The site on this carboxymuconolactone decarboxylase-like domain-containing protein poses a problem of mixed chemistry. Its helices present nonpolar patches among acidic side chains, so a binder has to cover the former without burying the latter unpaired. The binder here is a nanobody. All structures and binding effects described below come from computation, and none has been measured.

Target sequence: MEDLDHYEAIPEFNRLRNEVLWGDVWKQTELSLRDRSLVTCAILGALGKTSELEYHMGLGIENGLTPDELRGLVVQLAIYSGWPNGVAAAKAGLAIFKADSQKSE

Starting nanobody: DVQLVESGGGLVQPGGSLRLSCAASGFLSDVYRMGWFRQAPGKEREFIGAIRWSDGSTYYAVSEKGRFTISRDNSKNTLYLQMNSLRPEDTAVYYCAASLFSSDYLTRPGFFHYWGQGTLVTVSS

Backbone model:
């Protein structure tokens, strides 16, 4: 997550982020936090939102996704949303994937 | 909220040593990791290393292993960066950062939620 200057500059956007996005939608239980993170990553990857995807891959790890599951997400994105989106997603997760590979060594 | 204040930067000759301090205050109970980044002119912020708050274990970027040591003083909520054998390419603004995320996988700047204002280290002959 970058700093919050763009949210603070737009008070209603910031209020909705705090009260609705994080305070309501992310607390709903129809999807587990893990599943909600996976869906969010898939949407961001398919839309090419690479900065937001990187953050949400990290939040996904915190919410119970594994690096292997994120690798599977990249492959799924490449097939269903286009190869360039898969490449962008791979780049967004690259630091996580490299750290995981080093732990396996 | 968490407030971080770095100190200890300055001018040092090549081959010298310097110890940076980061005083942490505020609501620290949710902080899982604290660490150091640096940003040289015209470059992106670069992860140096971090300490896991729960057990004091440290980990470092591969490129920085051997010259830099991270430590903490829990009684004062202070993080340190000991830098030895300094080189001109170490010239940068050094930042203390704290993360609400616990995983060692997450070393990019965007995974750190609180930042100090930075302290300048200049290594020059």
């Amino acid at each position: 997550m970058e700093d919050l200057d763009h949210y603070e500059a737009i008070p209603e956007f910031n209020r909705l982020r705090n009260e609705v996005l994080w305070g309501d939608v992310w607390k709903q239980t129809e999807l587990s936090l893990r599943d909600r993170s996976l869906v969010t990553c898939a949407i961001l990857g398919a839309l090419g939102k690479t900065s937001e995807l990187e953050y949400h891959m990290g939040l996904g790890i915190e919410n119970g996704l594994t690096p292997d599951e994120l690798r599977g997400l990249v492959v799924q994105l490449a097939i269903y949303s286009g190869w360039p989106n898969g490449v962008a997603a791979a780049k967004a997760g690259l630091a996580i994937f490299k750290a995981d590979s080093q732990k396996s060594e | 909220d968490v407030q971080l204040v770095e100190s200890g930067g300055g001018l040092v000759q090549p081959g010298g040593s310097l110890r940076l301090s980061c005083a942490a205050s505020g609501f620290l109970s949710d902080v899982y990791r604290m660490g150091w980044f640096r940003q040289a002119p015209g470059k992106e912020r670069e992860f140096i290393g971090a300490i896991r708050w729960s057990d004091g274990s440290t980990y470092y970027a591969v490129s920085e292993k051997g010259r830099f040591t991270i430590s903490r003083d829990n009684s004062k909520n202070t993080l340190y960066l000991q830098m030895n054998s300094l080189r001109p390419e170490d010239t940068a603004v050094y930042y203390c950062a704290a993360s609400l995320f616990s995983s060692d996988y997450l070393t990019r700047p965007g995974f750190f939620h609180y930042w100090g204002q930075g302290t300048l280290v200049t290594v020059s002959s």

Residues are numbered sequentially along each chain, not by an antibody scheme. The starting design, our first lead, meets the target through its CDR3 loop. Its Phe101, Leu106 and Phe111 together cover target Glu54, Tyr55, Gly58, Leu59, Glu62 and Ile96. Binder Ser102 and Ser103 hydrogen-bond to target Glu62, binder Tyr105 reaches target Asp100, and binder Arg108 forms a salt bridge with target Glu54. Every change below lies in the binder's CDR3.

## Candidate 1

Ser103 to Phe is predicted to destabilize the complex severely. The serine makes a backbone hydrogen bond to target Glu62, whereas the variant cannot be placed reliably. A bulky ring may not fit this part of the loop, and serine stays.

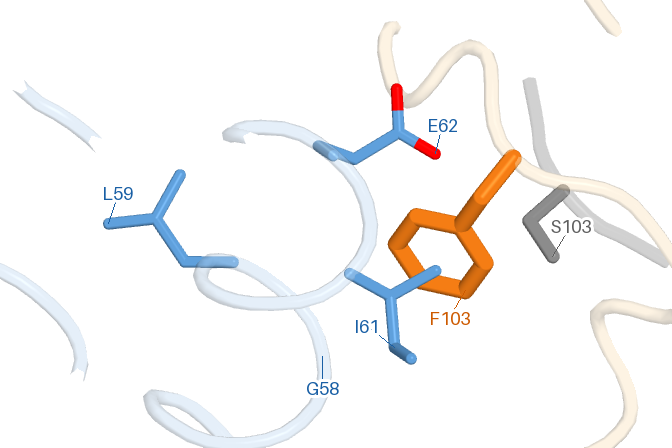
Ser103 to Phe, overlaid on the earlier pose near target Gly58, Leu59, Ile61 and Glu62, with the old side chain gray, the new one orange and target residues blue. In every panel, a dashed line is a polar contact in that particular model; the description keeps to bonds found in a majority of the models.

## Candidate 2

Phe101 to Tyr is predicted to be very harmful and is dropped. Phenylalanine rests against target Tyr55, Leu59 and Glu62, but tyrosine yields no dependable pose. The only addition is a hydroxyl, which may be costly to bury here.

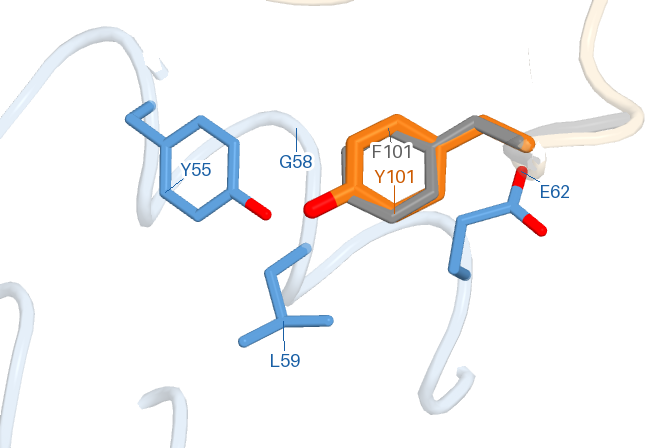
Phe101 to Tyr, overlaid on the earlier pose near target Tyr55, Gly58, Leu59 and Glu62.

## Candidate 3

Tyr105 to Leu is predicted to stabilize the complex, and this candidate becomes the current lead. Leucine keeps contact with target Pro67, Ala99 and Asp100, while giving up the hydrogen bond to Asp100 and, in this model, the contact with target Lys103. Binder Leu106 now also meets target Glu62. A smaller nonpolar side chain may let the loop settle more comfortably.

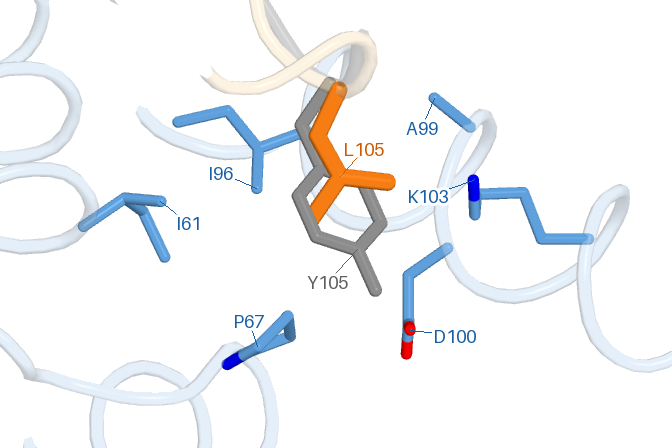
Tyr105 to Leu among target Pro67, Ala99, Asp100 and Lys103.

## Candidate 4

With Ser103 to Asp, the complex is predicted to be strongly destabilized, so serine remains. The lead's backbone hydrogen bond to target Glu62 gives way to an uncertain placement. Repulsion between the carboxylates is plausible, and together with phenylalanine the result suggests that this position needs something small and neutral.

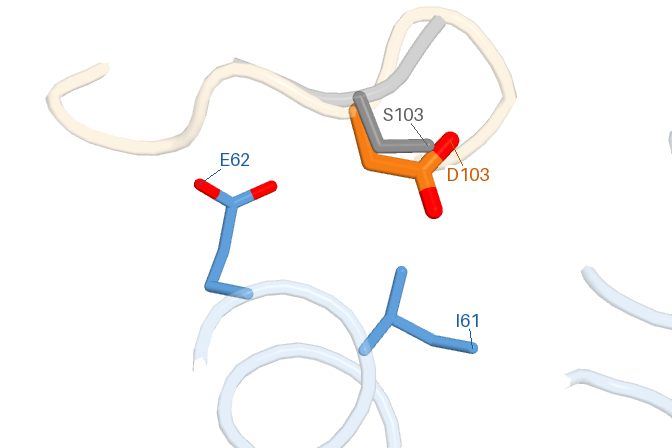
Ser103 to Asp, overlaid on the earlier pose near target Ile61 and Glu62.

## Candidate 5

His113 to Thr is predicted to be harmful and is set aside. Histidine hydrogen-bonds to target Tyr55, while threonine only grazes target Met1. The lost bond need not be the cause, since a short, branched side chain may itself suit this position poorly.

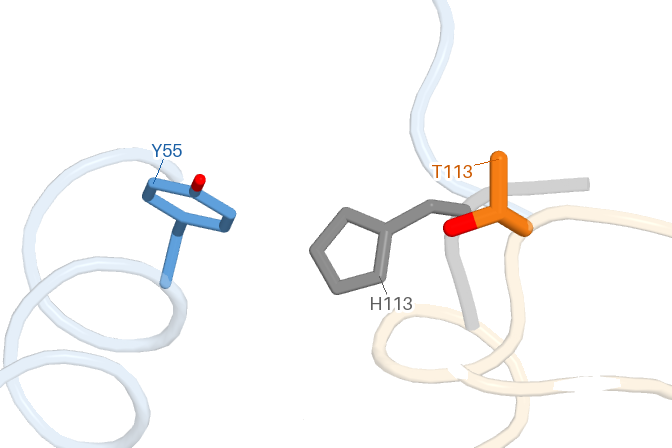
His113 to Thr beside target Tyr55.

## Candidate 6

Gly110 to Leu is predicted to be helpful and joins Leu105 in the current lead. Glycine scarcely reaches target Tyr55, whereas leucine lies against both Tyr55 and Glu54. The gain probably comes from covering surface that glycine, having no side chain, leaves open.

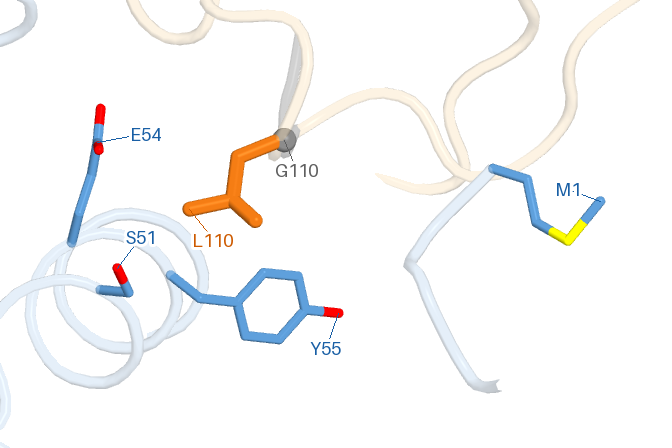
Gly110 to Leu near target Met1, Ser51, Glu54 and Tyr55.

## Candidate 7

Pro109 to Glu is predicted to destabilize the complex greatly and is not kept. Neither residue has a consistent target contact, yet the pose moves: binder Leu105 loses target Lys103, which it touches in the current lead, and binder His113 loses its bond to target Tyr55. Proline's rigid backbone may hold the loop in shape for its neighbors.

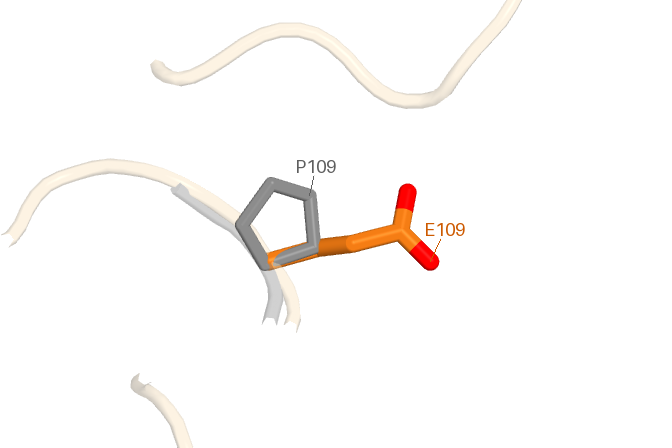
Pro109 to Glu, with the old binder overlaid on the new pose and no target residue close enough to draw.

## Candidate 8

Changing Phe101 to His is predicted to do substantial harm, leaving the lead as it is. Phenylalanine now covers target Tyr55, Gly58, Leu59 and Glu62, and with histidine no convincing arrangement emerges. As with tyrosine, added ring polarity seems a poor match for this patch.

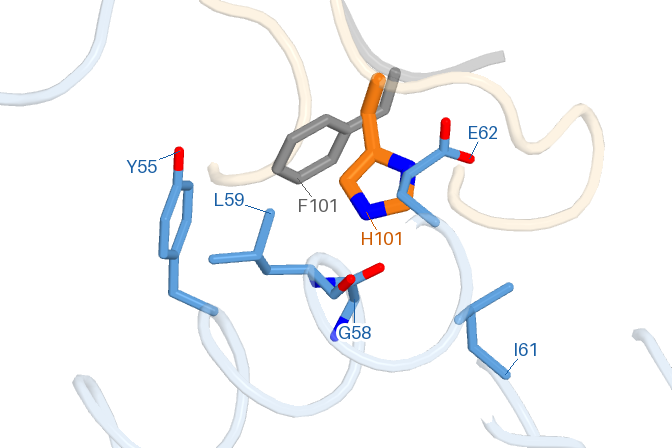
Phe101 to His, overlaid on the earlier pose near target Tyr55, Gly58, Leu59 and Glu62.

## Candidate 9

Ser102 to Lys is predicted to be harmless, but offers no gain and is not adopted. The backbone hydrogen bond to target Glu62 survives, while the side-chain bond disappears, as does binder Phe101's contact with target Gly58. The backbone therefore appears to matter more here than the hydroxyl.

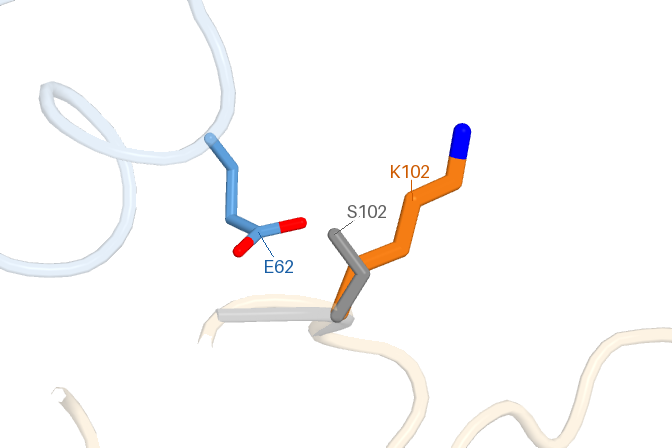
Ser102 to Lys beside target Glu62.

## Candidate 10

A large destabilization is predicted for Phe111 to Pro, which is discarded. Phenylalanine lies across target Glu54, Tyr55 and Gly58, and the variant has no trustworthy pose. Proline removes the aromatic face and may also distort the loop.

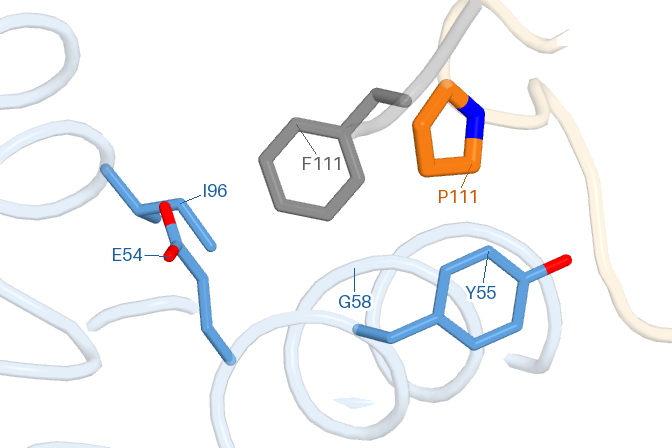
Phe111 to Pro, overlaid on the earlier pose near target Glu54, Tyr55, Gly58 and Ile96.

## Candidate 11

Phe111 to Arg is predicted to be highly harmful, and phenylalanine stays. No well-defined interface replaces the ring's contacts with target Glu54, Tyr55 and Gly58. Despite the nearby glutamates, a flexible, positively charged chain apparently cannot substitute for a flat nonpolar ring.

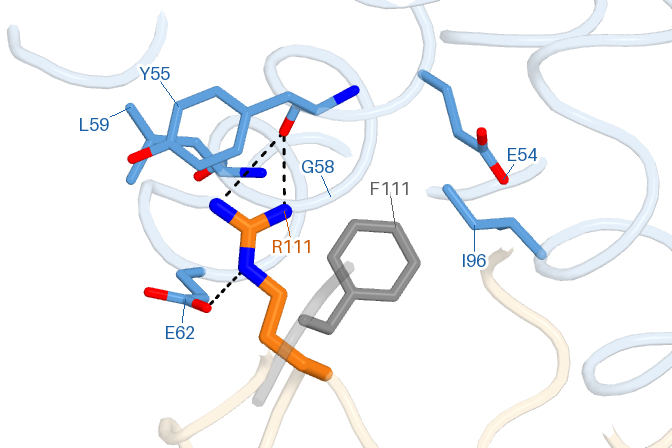
Phe111 to Arg among target Glu54, Tyr55, Gly58 and Glu62.

## Candidate 12

Phe101 to Trp is predicted to leave stability about the same, so the lead keeps phenylalanine. Tryptophan covers the same target residues, Tyr55, Gly58, Leu59 and Glu62. Binder Leu106 gains contact with target Ile61, while binder His113 loses its bond to Tyr55. There seems to be room for a larger ring, provided it is mostly nonpolar.

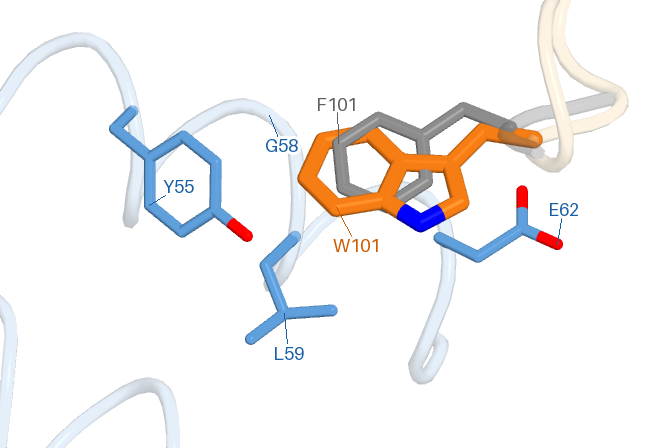
Phe101 to Trp against target Tyr55, Gly58, Leu59 and Glu62.

## Candidate 13

His113 to Lys is predicted to be harmless without being helpful, and histidine remains. Lysine gives up the hydrogen bond to target Tyr55 and just brushes target Met1, while binder Leu105 picks up target Ile61. Threonine loses the same bond and fares worse, so that bond alone cannot explain both outcomes.

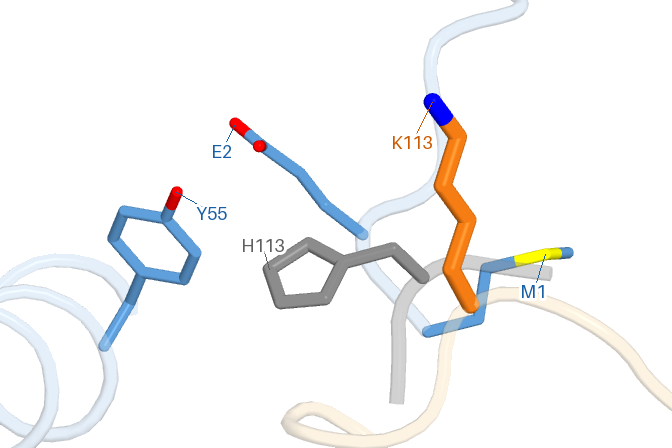
His113 to Lys near target Met1, Glu2 and Tyr55.

## Candidate 14

Phe111 to Leu is predicted to destabilize the complex sharply and is dropped. Without the ring over target Glu54, Tyr55 and Gly58, the binder's position becomes uncertain. Nonpolar character alone seems insufficient: a glycine leaves a shallow hollow on a helix, which a broad aromatic face may cover best.

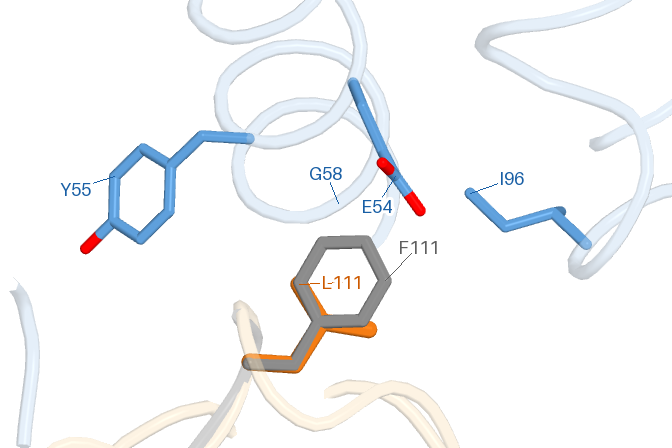
Phe111 to Leu, overlaid on the earlier pose near target Glu54, Tyr55, Gly58 and Ile96.

## Candidate 15

For Leu106 to Ser, the predicted harm is large, and the lead is unchanged. Leucine spans target Gly58, Glu62 and Ile96, whereas the serine variant finds no reliable fit. A short polar group probably leaves this largely nonpolar space unfilled.

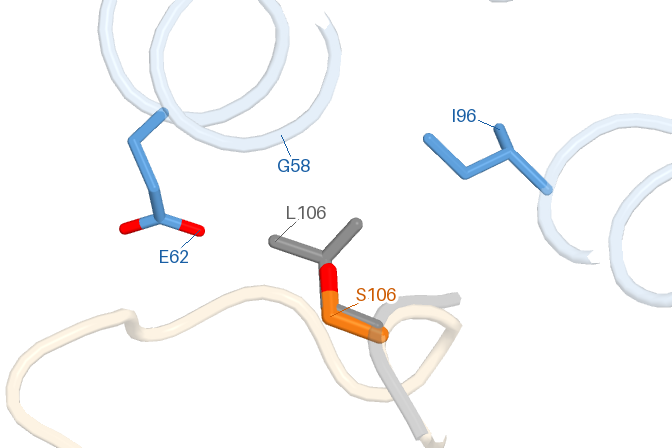
Leu106 to Ser, overlaid on the earlier pose near target Gly58, Glu62 and Ile96.

## Candidate 16

Leu110 to Arg is predicted to make little difference to stability, so leucine is retained. Arginine still lies against target Glu54 and Tyr55, and adds hydrogen bonds to the backbone and side chain of target Ser51 and a salt bridge with target Glu52. Binder Phe111 also reaches target Ile96. The cost of stripping water from the polar groups may cancel the new bonds.

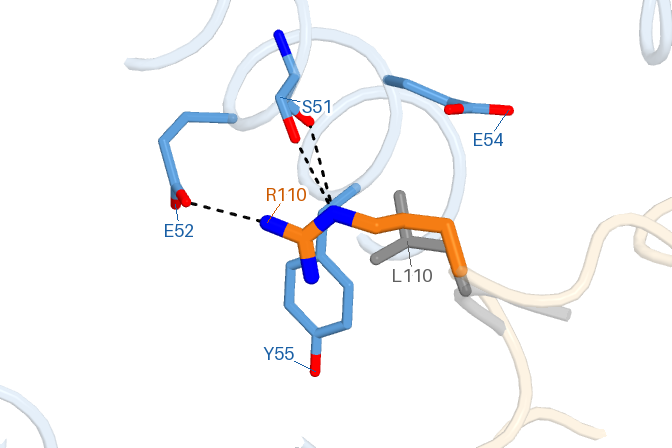
Leu110 to Arg among target Ser51, Glu52, Glu54 and Tyr55.

## Candidate 17

Leu105 to Trp is predicted to be severely harmful and is not carried forward. In the current lead, leucine touches target Ala99, Asp100 and Lys103. Tryptophan keeps Ala99 and Lys103, loses Asp100 and adds target Ile61 and Pro67. These contacts do not explain so large a loss, though excess bulk would fit leucine's advantage over tyrosine too.

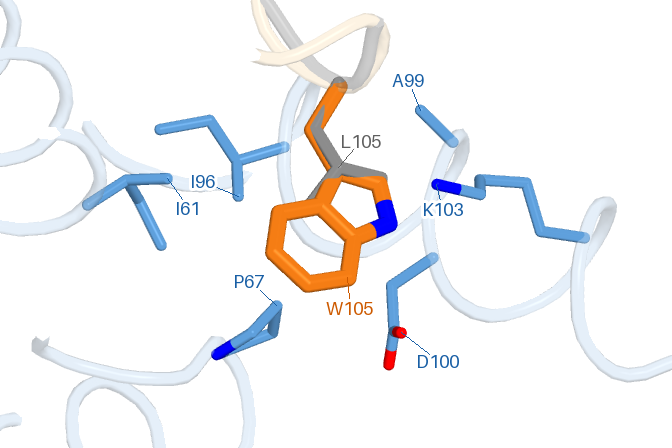
Leu105 to Trp among target Ile61, Pro67, Ala99, Asp100 and Lys103.

## The resulting design

The best design is candidate 6, which carries Tyr105 to Leu and Gly110 to Leu. It is predicted to form a far more stable complex than the starting nanobody, with moderate confidence in the modelled interface.

Final nanobody: DVQLVESGGGLVQPGGSLRLSCAASGFLSDVYRMGWFRQAPGKEREFIGAIRWSDGSTYYAVSEKGRFTISRDNSKNTLYLQMNSLRPEDTAVYYCAASLFSSDLLTRPLFFHYWGQGTLVTVSS

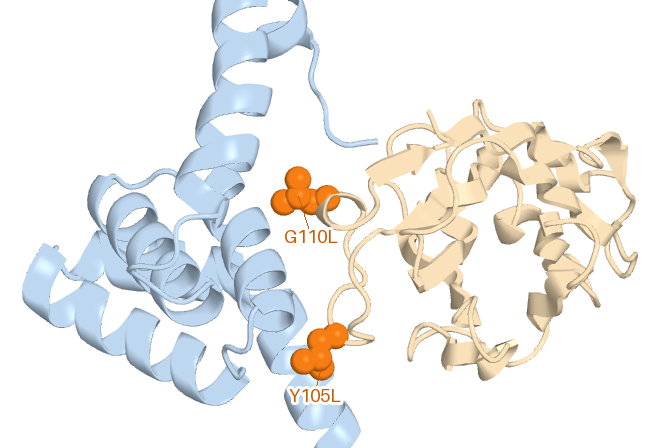
The whole final complex, with the target pale blue, the binder pale orange and the side chains that differ from the start as orange spheres.

The predictions favor a nonpolar CDR3 core over the target surface around Tyr55, Gly58, Leu59 and Ile96. On the binder, that means Phe or Trp at 101, Leu at 106 and Phe at 111. Beside this core, they favor leucine over a large aromatic at 105, and a side chain at 110, Leu or Arg, long enough to cover target Glu54 and Tyr55.

The modelled polar anchors are the backbone hydrogen bonds from binder 102 and 103 to target Glu62, and the salt bridge from binder Arg108 to target Glu54, whose importance is untested. Binder positions 102 and 113 tolerate lysine, while Ser103 and Pro109 are best kept. The changes to avoid, on these predictions, are more polar rings at 101, bulk or negative charge at 103, a small polar residue at 106, loss of the aromatic ring at 111 and threonine at 113.